# Reading an antibody interface with a SocA-like antitoxin

The target was a bacterial antitoxin SocA-like Panacea domain-containing protein, or possibly a single domain of it. Its binding site spanned helices and loops, mixing aromatic side chains with polar and charged ones. The binder was an antibody Fv, the paired variable domains of a heavy and a light chain. All structures and binding effects described here, however plausible, were computed rather than measured.

Target sequence: MNTAFQVADYFLHKASQEEDGSELISNLKLQKLIYYAQGFHLAMYGKPLFAEVIEAWTHGPVCPVLYHAKKQHKNEAVAPNPDFDASVFNKEQQDLLNEIYEVYGQFSAWKLRNLTHTESPWLDNIDSESNKVISHDDLKDYFKNQLN

Starting design: VH: DVQLQESGPSLVKPSQTLSLTCSVTGDFSKYTDYSWIRKFPGNRLEYMGYVAFDGDPYYNPSLKSRISITRDTSKNQYYLDLNSVTTEDTATYYCANNLFKYWGQGTLVTVSA VL: DIVLTQSPATLSVTPGNSVSLSCRASQSIDKLLHWYQQKSHESPRLLIKYANRLVSGIPSRFSGSGSGTDFTLSINSVETEDFGMYFCQQQYSLPFTFGGGTKLEIK

The two are predicted to dock like this:
């Protein structure tokens, strides 16, 4: 099982390889990309890609451990990890992460925030008393319906 | 239960600064933004801006040079400062949480010479 | 700014009848449209979030529909406590904006 940081590093690396050099990833956008990666991995393979929790926050799903580690770059670009190693992911995981980047990486952080606000994992957990954690079952149930 | 309450002056003179406080009581999420909204005579609502849980604000561009929204997390208080007011700033001022489910009762502020 | 146009400005209805209130956005806002009720001397009360999600504690006679630019708030069998102002609000882009409101009054 991988970490949320390894998944984030994968997306930051993908962004750094863009020929245009214009694809910058903010902390907020990064949170959305790893959320989609976790959700689809749970739906496709029945197990999490990483163990770190995702919570429902004001501007959508967030992995708090990753958020606080990257918060110096609120709406600004997050730097790629120079020690990045894609081999921590198997072939199927790399294919998934590439597909997530192709589909969701094209959107701004604000557009992704708007998308998550219409999806049940966020909607069903944003109003809970004190526990904002989006469970693996919530993610799996929603994202299974998104396959196809 | 979460409760929000606005406090501050009900009468302010033109060119002065309007300062309001939103006090929040009850158990509430620590990752919540708080907003200020005003309702003018004639029932027009205007979103003024927010302060995020980490202290970063957003301000409506229509107010940009005049408005400041800040917070004191230790007191669960949220502050609105509106500089250089005119009679056109006469309105009922509300604070609300980021989901707009909890609103204060509103406080009428009249700007008059 | 995204403009929200509510119609009609005033709607007169006999209690027990059903009504529909319209909100039209100047551009697509997906489903990020919310409905509020405001009675005299009260703060706004959130009724419907995200176009069609009924807020906990709101009577089931209230419902919402729409996506994109055209949205409707429906009240089945209006009760006397339902009279007041109704506002729509978009949260698609900043600044968030409100409609001009519809006054629901007794016929």

Binder residues carry the prefix H: for the heavy chain or L: for the light chain, and residues without a prefix belong to the target. Numbering is sequential along each chain and follows no antibody scheme. Each mutant was made from, and compared with, the best design so far, called the working design.

## Mutant 1

Lysine went in place of H:Tyr31 and leucine in place of H:Phe53, in the binding loops CDR-H1 and CDR-H2. The tyrosine had packed against Trp57 and made a backbone hydrogen bond to Thr58, while the phenylalanine had rested on Trp57 and Tyr67.

Predicted affinity fell far below that of the starting design, which was kept. Neither new residue held a steady contact, and salt bridges to Lys74 and Asp127 disappeared elsewhere. Losing aromatic packing around Trp57 was a likely cause, although the two mutations could not be judged separately.

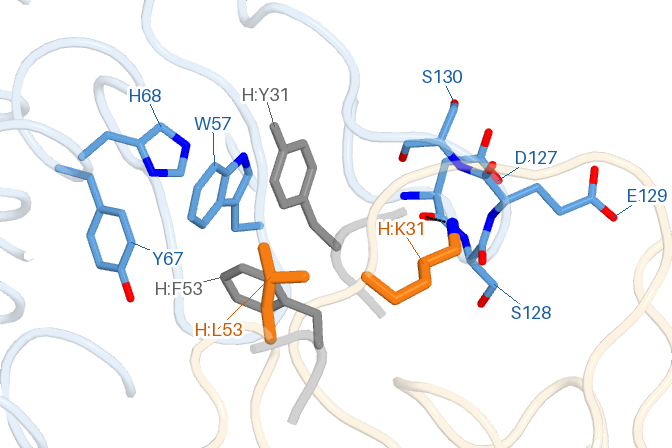
Lysine in place of H:Tyr31 and leucine in place of H:Phe53, with old side chains gray, new ones orange, and target residues, including Trp57 and Tyr67, blue. Here and below, any dashes link polar atoms that lie close in one sampled model; a bond that most other predictions lack is treated as absent in the text.

## Mutant 2

Valine went in place of L:Leu94, a CDR-L3 residue that had leaned against Trp110.

In summary, the change was predicted to be neutral, and leucine stayed. The shorter valine made no lasting contact with the target, which suggested that this bit of packing contributed little.

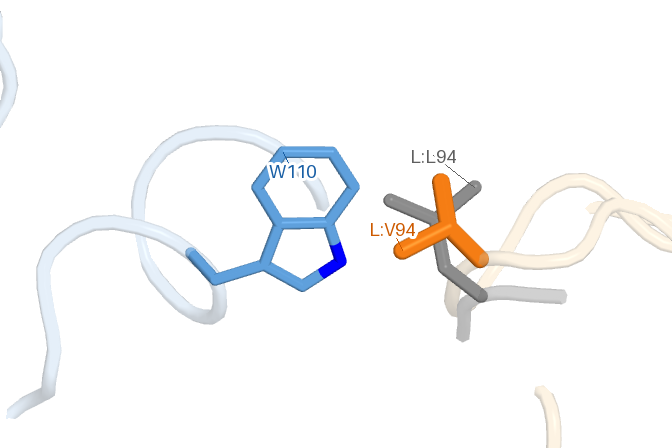
Valine in place of L:Leu94, shown with Trp110.

## Mutant 3

This mutant had leucine in place of H:Asp33, which had packed against Thr58 from CDR-H1 and hydrogen-bonded to His59.

The variant was dropped, as it was expected to bind far worse. It could not be placed reliably on the target, so its contacts were unknown. Leucine is close to aspartate in size, but its side chain cannot hydrogen-bond, so His59 probably lost a needed polar partner.

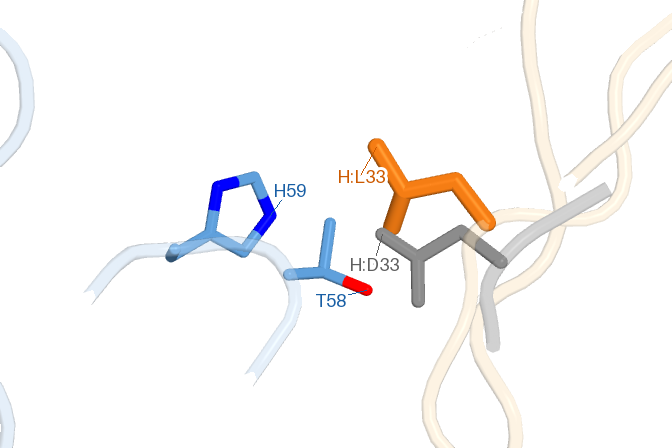
Leucine in place of H:Asp33, laid onto the earlier design's pose beside Thr58 and His59.

## Mutant 4

Phenylalanine went in place of L:Leu32 in CDR-L1, and aspartate in place of L:Tyr92 in CDR-L3. The leucine had touched Asn114, and the tyrosine had made backbone hydrogen bonds to Trp110 and Asn114.

The pair was predicted to make a much looser binder and was set aside. No trustworthy bound arrangement emerged, so contacts could not show which mutation was responsible.

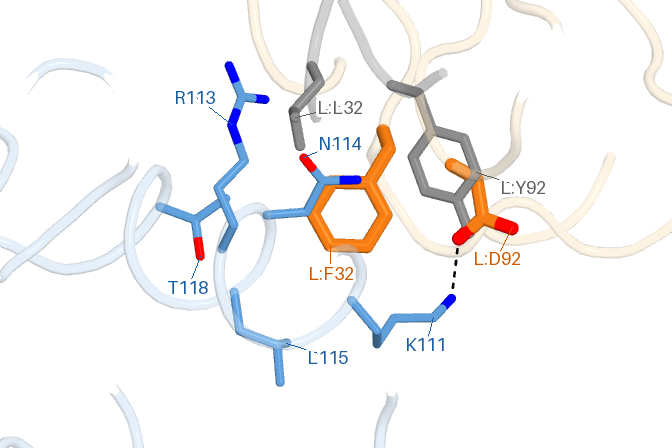
Phenylalanine in place of L:Leu32 and aspartate in place of L:Tyr92, with Lys111, Asn114 and Thr118.

## Mutant 5

Histidine went in place of L:Leu32, again with aspartate in place of L:Tyr92. As before, the leucine had packed against Asn114, and the tyrosine's backbone had bonded to Trp110 and Asn114.

Computed affinity improved, and this became the working design. L:His32 hydrogen-bonded to the backbone of Asn114 and packed against Asn114 and Thr118. L:Asp92 preserved the backbone bonds and added a hydrogen bond to Asn114. Elsewhere, the heavy chain gained contacts with Ser128, while the salt bridge from L:Lys49 to Asp127 lapsed.

Mutants 4 and 5 differed only at L:32, so histidine was clearly favored over phenylalanine, probably because its smaller, polar ring could both fit and hydrogen-bond. The gain over the starting design, however, belonged to the two mutations together.

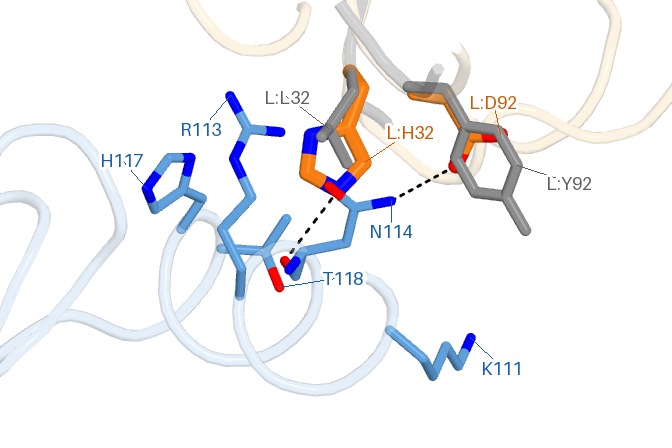
Histidine in place of L:Leu32 and aspartate in place of L:Tyr92, with Asn114, His117 and Thr118.

## Mutant 6

Glycine went in place of L:Tyr50 in CDR-L2. The tyrosine had hydrogen-bonded to His117 and nestled against His117, Trp122 and Leu123.

The prediction amounted to a large setback, and tyrosine was retained. The mutant had no dependable position on the target. Glycine lacks a side chain, so it presumably left this aromatic and hydrophobic patch uncovered, and it may also have loosened the loop.

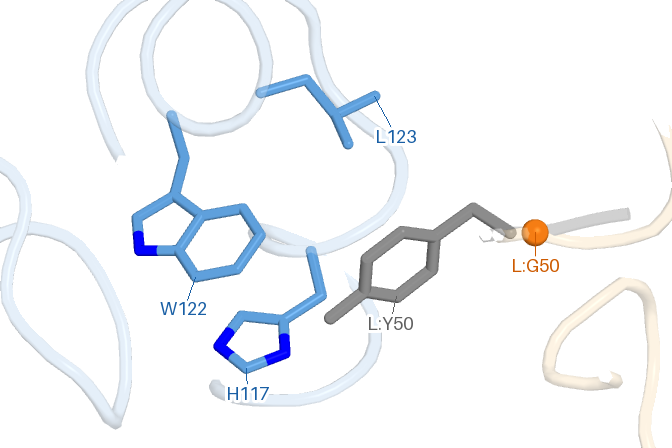
Glycine in place of L:Tyr50, with His117, Trp122 and Leu123.

## Mutant 7

Here leucine stood in place of H:Tyr31. In the working design, the tyrosine had packed against Trp57, His68 and Asn131, with a hydrogen bond to His68 and a backbone bond to Thr58.

This variant was discarded because its modelled binding was weaker. Leucine touched only Asn131, and a new hydrogen bond from H:Asp54 to Tyr67 apparently did not compensate. Hydrophobic character alone seemed insufficient where tyrosine's longer, hydroxyl-tipped side chain had reached Trp57 and His68.

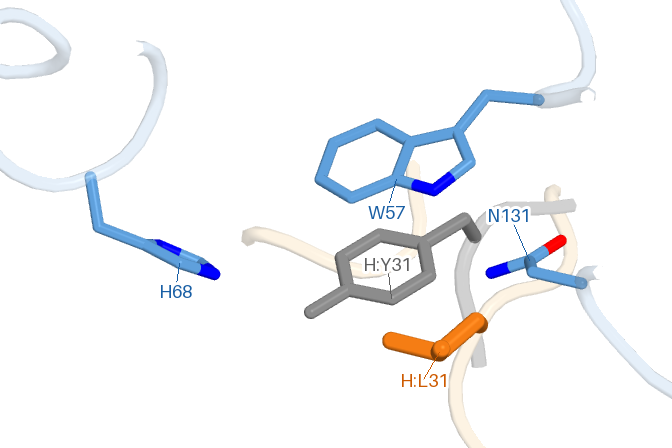
Leucine in place of H:Tyr31, with Trp57, His68 and Asn131.

## Mutant 8

Three mutations came together: valine in place of H:Phe28 in CDR-H1, histidine in place of H:Phe53, and leucine back in place of L:His32. H:Phe28 had only grazed Ser128 and Glu129, and H:Phe53 had covered Trp57 and Tyr67. L:His32 had contacted Asn114 and Thr118.

Together they were predicted to loosen binding, so the working design stood. H:Val28 had no stable contact, while H:His53 packed against Trp57 and hydrogen-bonded to Tyr67. L:Leu32 kept the packing but lost the bond to the Asn114 backbone, and the bond from H:Asp33 to His59 also vanished. Those polar losses may have mattered, but no single mutation could be blamed.

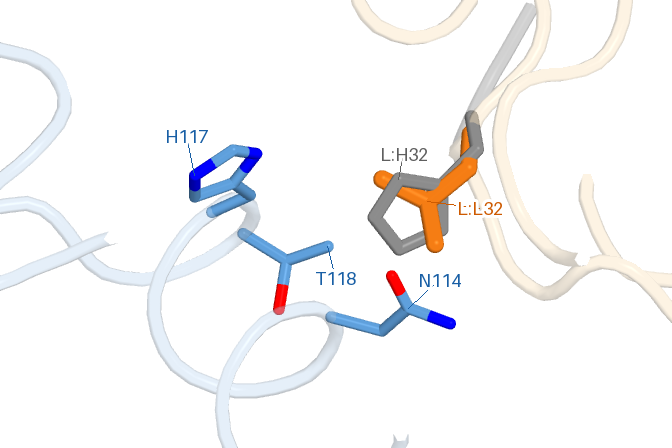
Leucine in place of L:His32, with Asn114, His117 and Thr118.

## Mutant 9

Aspartate went in place of H:Ser29 in CDR-H1. The serine had shared a backbone-to-backbone hydrogen bond with Ser128, packed against Ser130 and hydrogen-bonded to Asn131.

Predicted affinity rose, and the mutation joined the working design. The aspartate merely brushed Lys132. Elsewhere, H:Leu99 gained packing against Thr58 and L:Lys49 regained its salt bridge to Asp127, while contacts with Ser128 and Thr118 were lost. A negative charge near Lys132 may have helped, though the contacts did not clearly explain the gain.

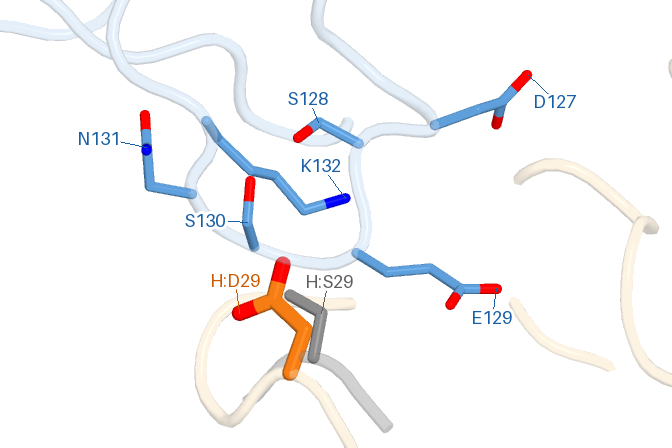
Aspartate in place of H:Ser29, with the target stretch from Asp127 to Lys132.

## Mutant 10

This mutant combined serine in place of H:Asp33, leucine in place of H:Phe53 and phenylalanine in place of H:Leu99. The aspartate had bonded to His59, and H:Phe53 had lain against Trp57 and Tyr67. H:Leu99, in CDR-H3, had packed against Thr58, Trp122 and Ile126.

Overall this was a severe computed setback, and none of it was carried forward. No reliable complex was obtained. Weakened bonding to His59, lost aromatic packing and crowding near Trp122 were all possible reasons.

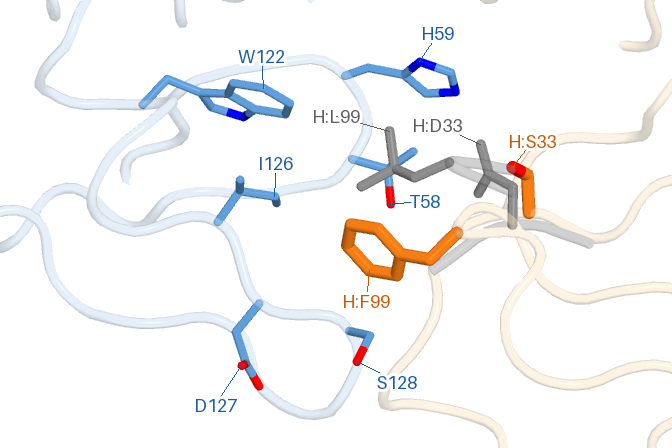
Phenylalanine in place of H:Leu99 and serine in place of H:Asp33, with Thr58, His59, Trp122 and Ile126.

## Mutant 11

Leucine in place of H:Phe53 was paired with aspartate in place of L:Leu94. The former position had touched Trp57 and Tyr67, and the latter Trp110.

The variant was rejected, with far poorer binding predicted and its placement uncertain. Valine had been tolerated at L:94, so lost leucine packing there seemed an insufficient explanation. A charge beside Trp110, the missing ring at H:53, or both could have been costly.

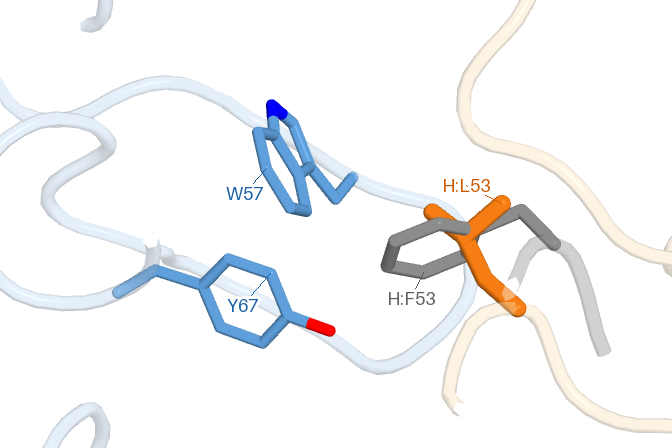
Leucine in place of H:Phe53, laid onto the earlier design's pose beside Trp57 and Tyr67.

## Mutant 12

Glutamate went in place of H:Tyr31, tyrosine in place of H:Asp56 in CDR-H2, and alanine in place of H:Leu99. H:Tyr31 had engaged Trp57 and His68, H:Asp56 had hydrogen-bonded to Asn75, and H:Leu99 had sat against Thr58, Trp122 and Ile126.

The combination was expected to give a much looser binder and was not adopted. Its bound structure was too uncertain to read. Losing H:Tyr31 probably contributed, given mutant 7, and the small alanine may have left a gap near Trp122.

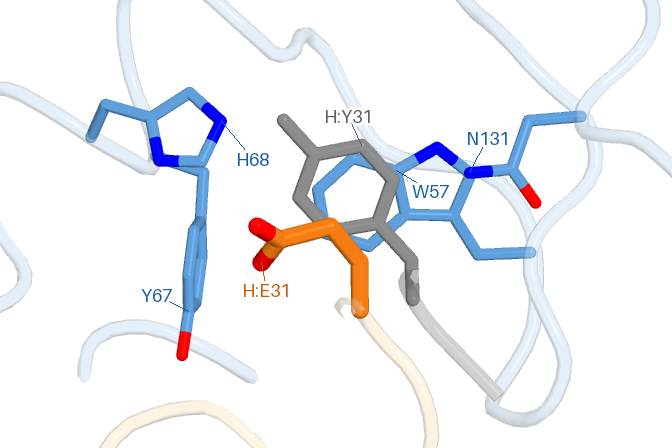
Glutamate in place of H:Tyr31, with Trp57, Tyr67, His68 and Asn131.

## Mutant 13

The mutations were alanine in place of H:Thr32 in CDR-H1, tyrosine in place of H:Phe53, and leucine in place of L:Phe96 in CDR-L3. The threonine had hydrogen-bonded to Thr58, H:Phe53 had packed against Trp57 and Tyr67, and L:Phe96 against Trp110.

Modelled affinity diminished sharply, leaving the working design unchanged. H:Ala32 scarcely reached Thr58, and L:Leu96 only skimmed Trp110. H:Tyr53 packed against and hydrogen-bonded to Tyr67 but lost Trp57. L:Asp92 gained a salt bridge to Lys111, while L:Arg53 lost one to Asp124. The scattered losses apparently outweighed the new contacts.

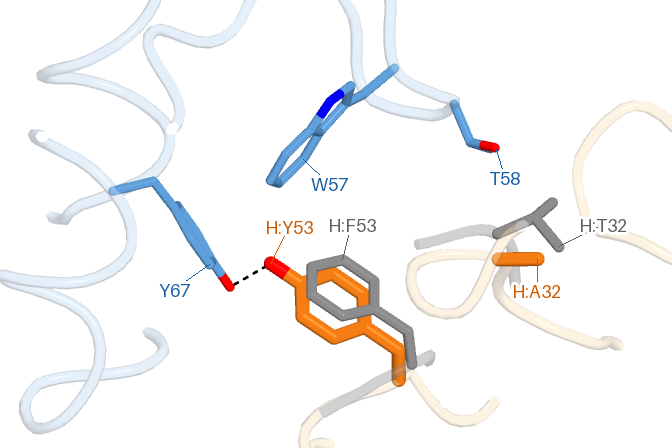
Tyrosine in place of H:Phe53 and alanine in place of H:Thr32, with Trp57, Thr58 and Tyr67.

## Mutant 14

Serine went in place of H:Phe53, phenylalanine in place of H:Leu99, and glycine in place of the framework residue L:Lys49. H:Phe53 had contacted Trp57 and Tyr67, and H:Leu99 had contacted Thr58, Trp122 and Ile126. The lysine had formed a salt bridge with Asp127.

In sum, a major setback was predicted, and the mutant was abandoned. No convincing binding arrangement appeared. Removing a ring, enlarging a packed side chain and deleting a charge could each have played a part.

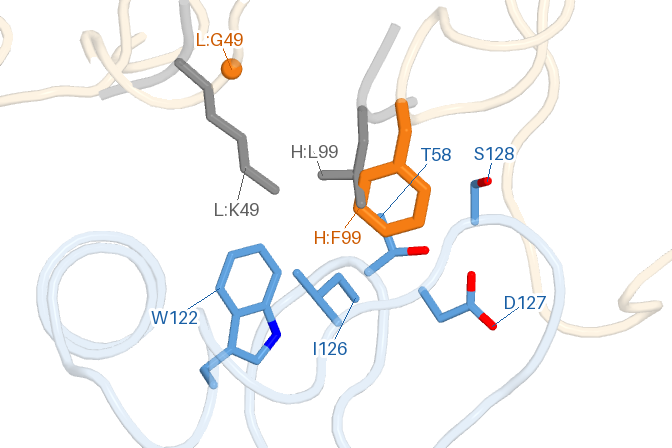
Phenylalanine in place of H:Leu99 and glycine in place of L:Lys49, with Thr58, Trp122, Ile126 and Asp127.

## Mutant 15

CDR-H2 received aspartate in place of H:Ala52 and glutamate in place of H:Asp54, while CDR-H3 received glycine in place of H:Asn98. The alanine had made no persistent contact, H:Asp54 had lightly touched Tyr67, and the asparagine had packed against Thr58.

This variant was a keeper, predicted to bind better, and it became the working design. H:Glu54 packed against Tyr67 and hydrogen-bonded to it. H:Asp52 found no steady partner, and H:Gly98 only grazed Thr58. Glutamate's extra reach was a plausible reason, but that mutation was never tested alone.

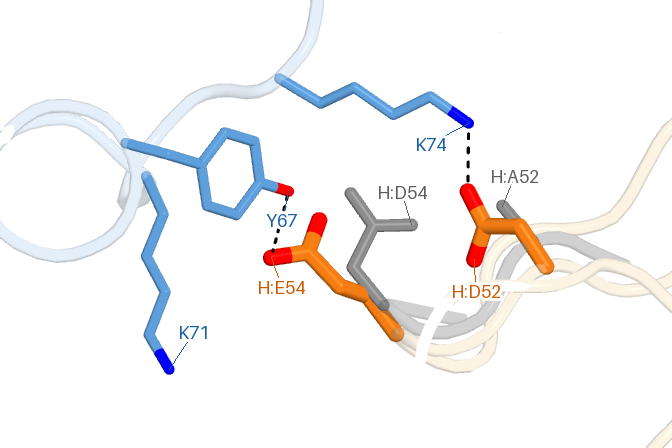
Glutamate in place of H:Asp54 and aspartate in place of H:Ala52, with Tyr67, Lys71 and Lys74.

## The resulting design

Mutant 15 was the best overall, with a confidently modelled interface and far better predicted binding than the start. It carried L:His32 and L:Asp92 from mutant 5, H:Asp29 from mutant 9, and its own H:Asp52, H:Glu54 and H:Gly98. In this complex, H:Asp29 formed a salt bridge with Lys132.

Final design: VH: DVQLQESGPSLVKPSQTLSLTCSVTGDFDKYTDYSWIRKFPGNRLEYMGYVDFEGDPYYNPSLKSRISITRDTSKNQYYLDLNSVTTEDTATYYCANGLFKYWGQGTLVTVSA VL: DIVLTQSPATLSVTPGNSVSLSCRASQSIDKHLHWYQQKSHESPRLLIKYANRLVSGIPSRFSGSGSGTDFTLSINSVETEDFGMYFCQQQDSLPFTFGGGTKLEIK

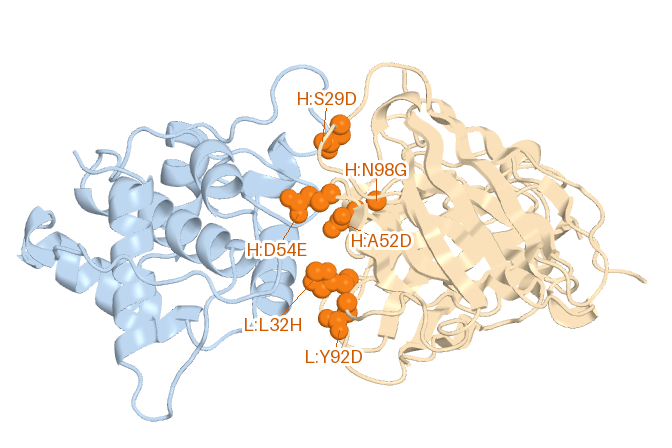
The whole final complex, with the target pale blue, the binder pale orange, and side chains that differ from the start as orange spheres.

## What this target wants from a binder

The predictions favored aromatic side chains against the target's own rings. Single mutations supported L:Tyr50 against His117, Trp122 and Leu123, and H:Tyr31 against Trp57 and His68. H:Phe53 on Trp57 and Tyr67, L:Phe96 on Trp110, and the aliphatic H:Leu99 on Trp122 and Ile126 also seemed worth keeping, although they were only changed in combinations.

Among polar groups, the predictions favored aspartate at H:33 for His59 and histidine at L:32 for the Asn114 backbone. They also favored aspartate at H:29 near Lys132 and, within combined mutations, glutamate at H:54 and aspartate at L:92. H:Thr32 hydrogen-bonded to Thr58, while L:Asp30, L:Lys49 and L:Arg53 matched the charges of Lys111, Asp127 and Asp124, respectively.

The same predictions argued against stripping the rings from H:31 or L:50, making H:33 hydrophobic, or placing phenylalanine at L:32. Less directly, they discouraged replacing H:Phe53 or resizing H:Leu99, whereas shortening L:Leu94 to valine appeared to cost little.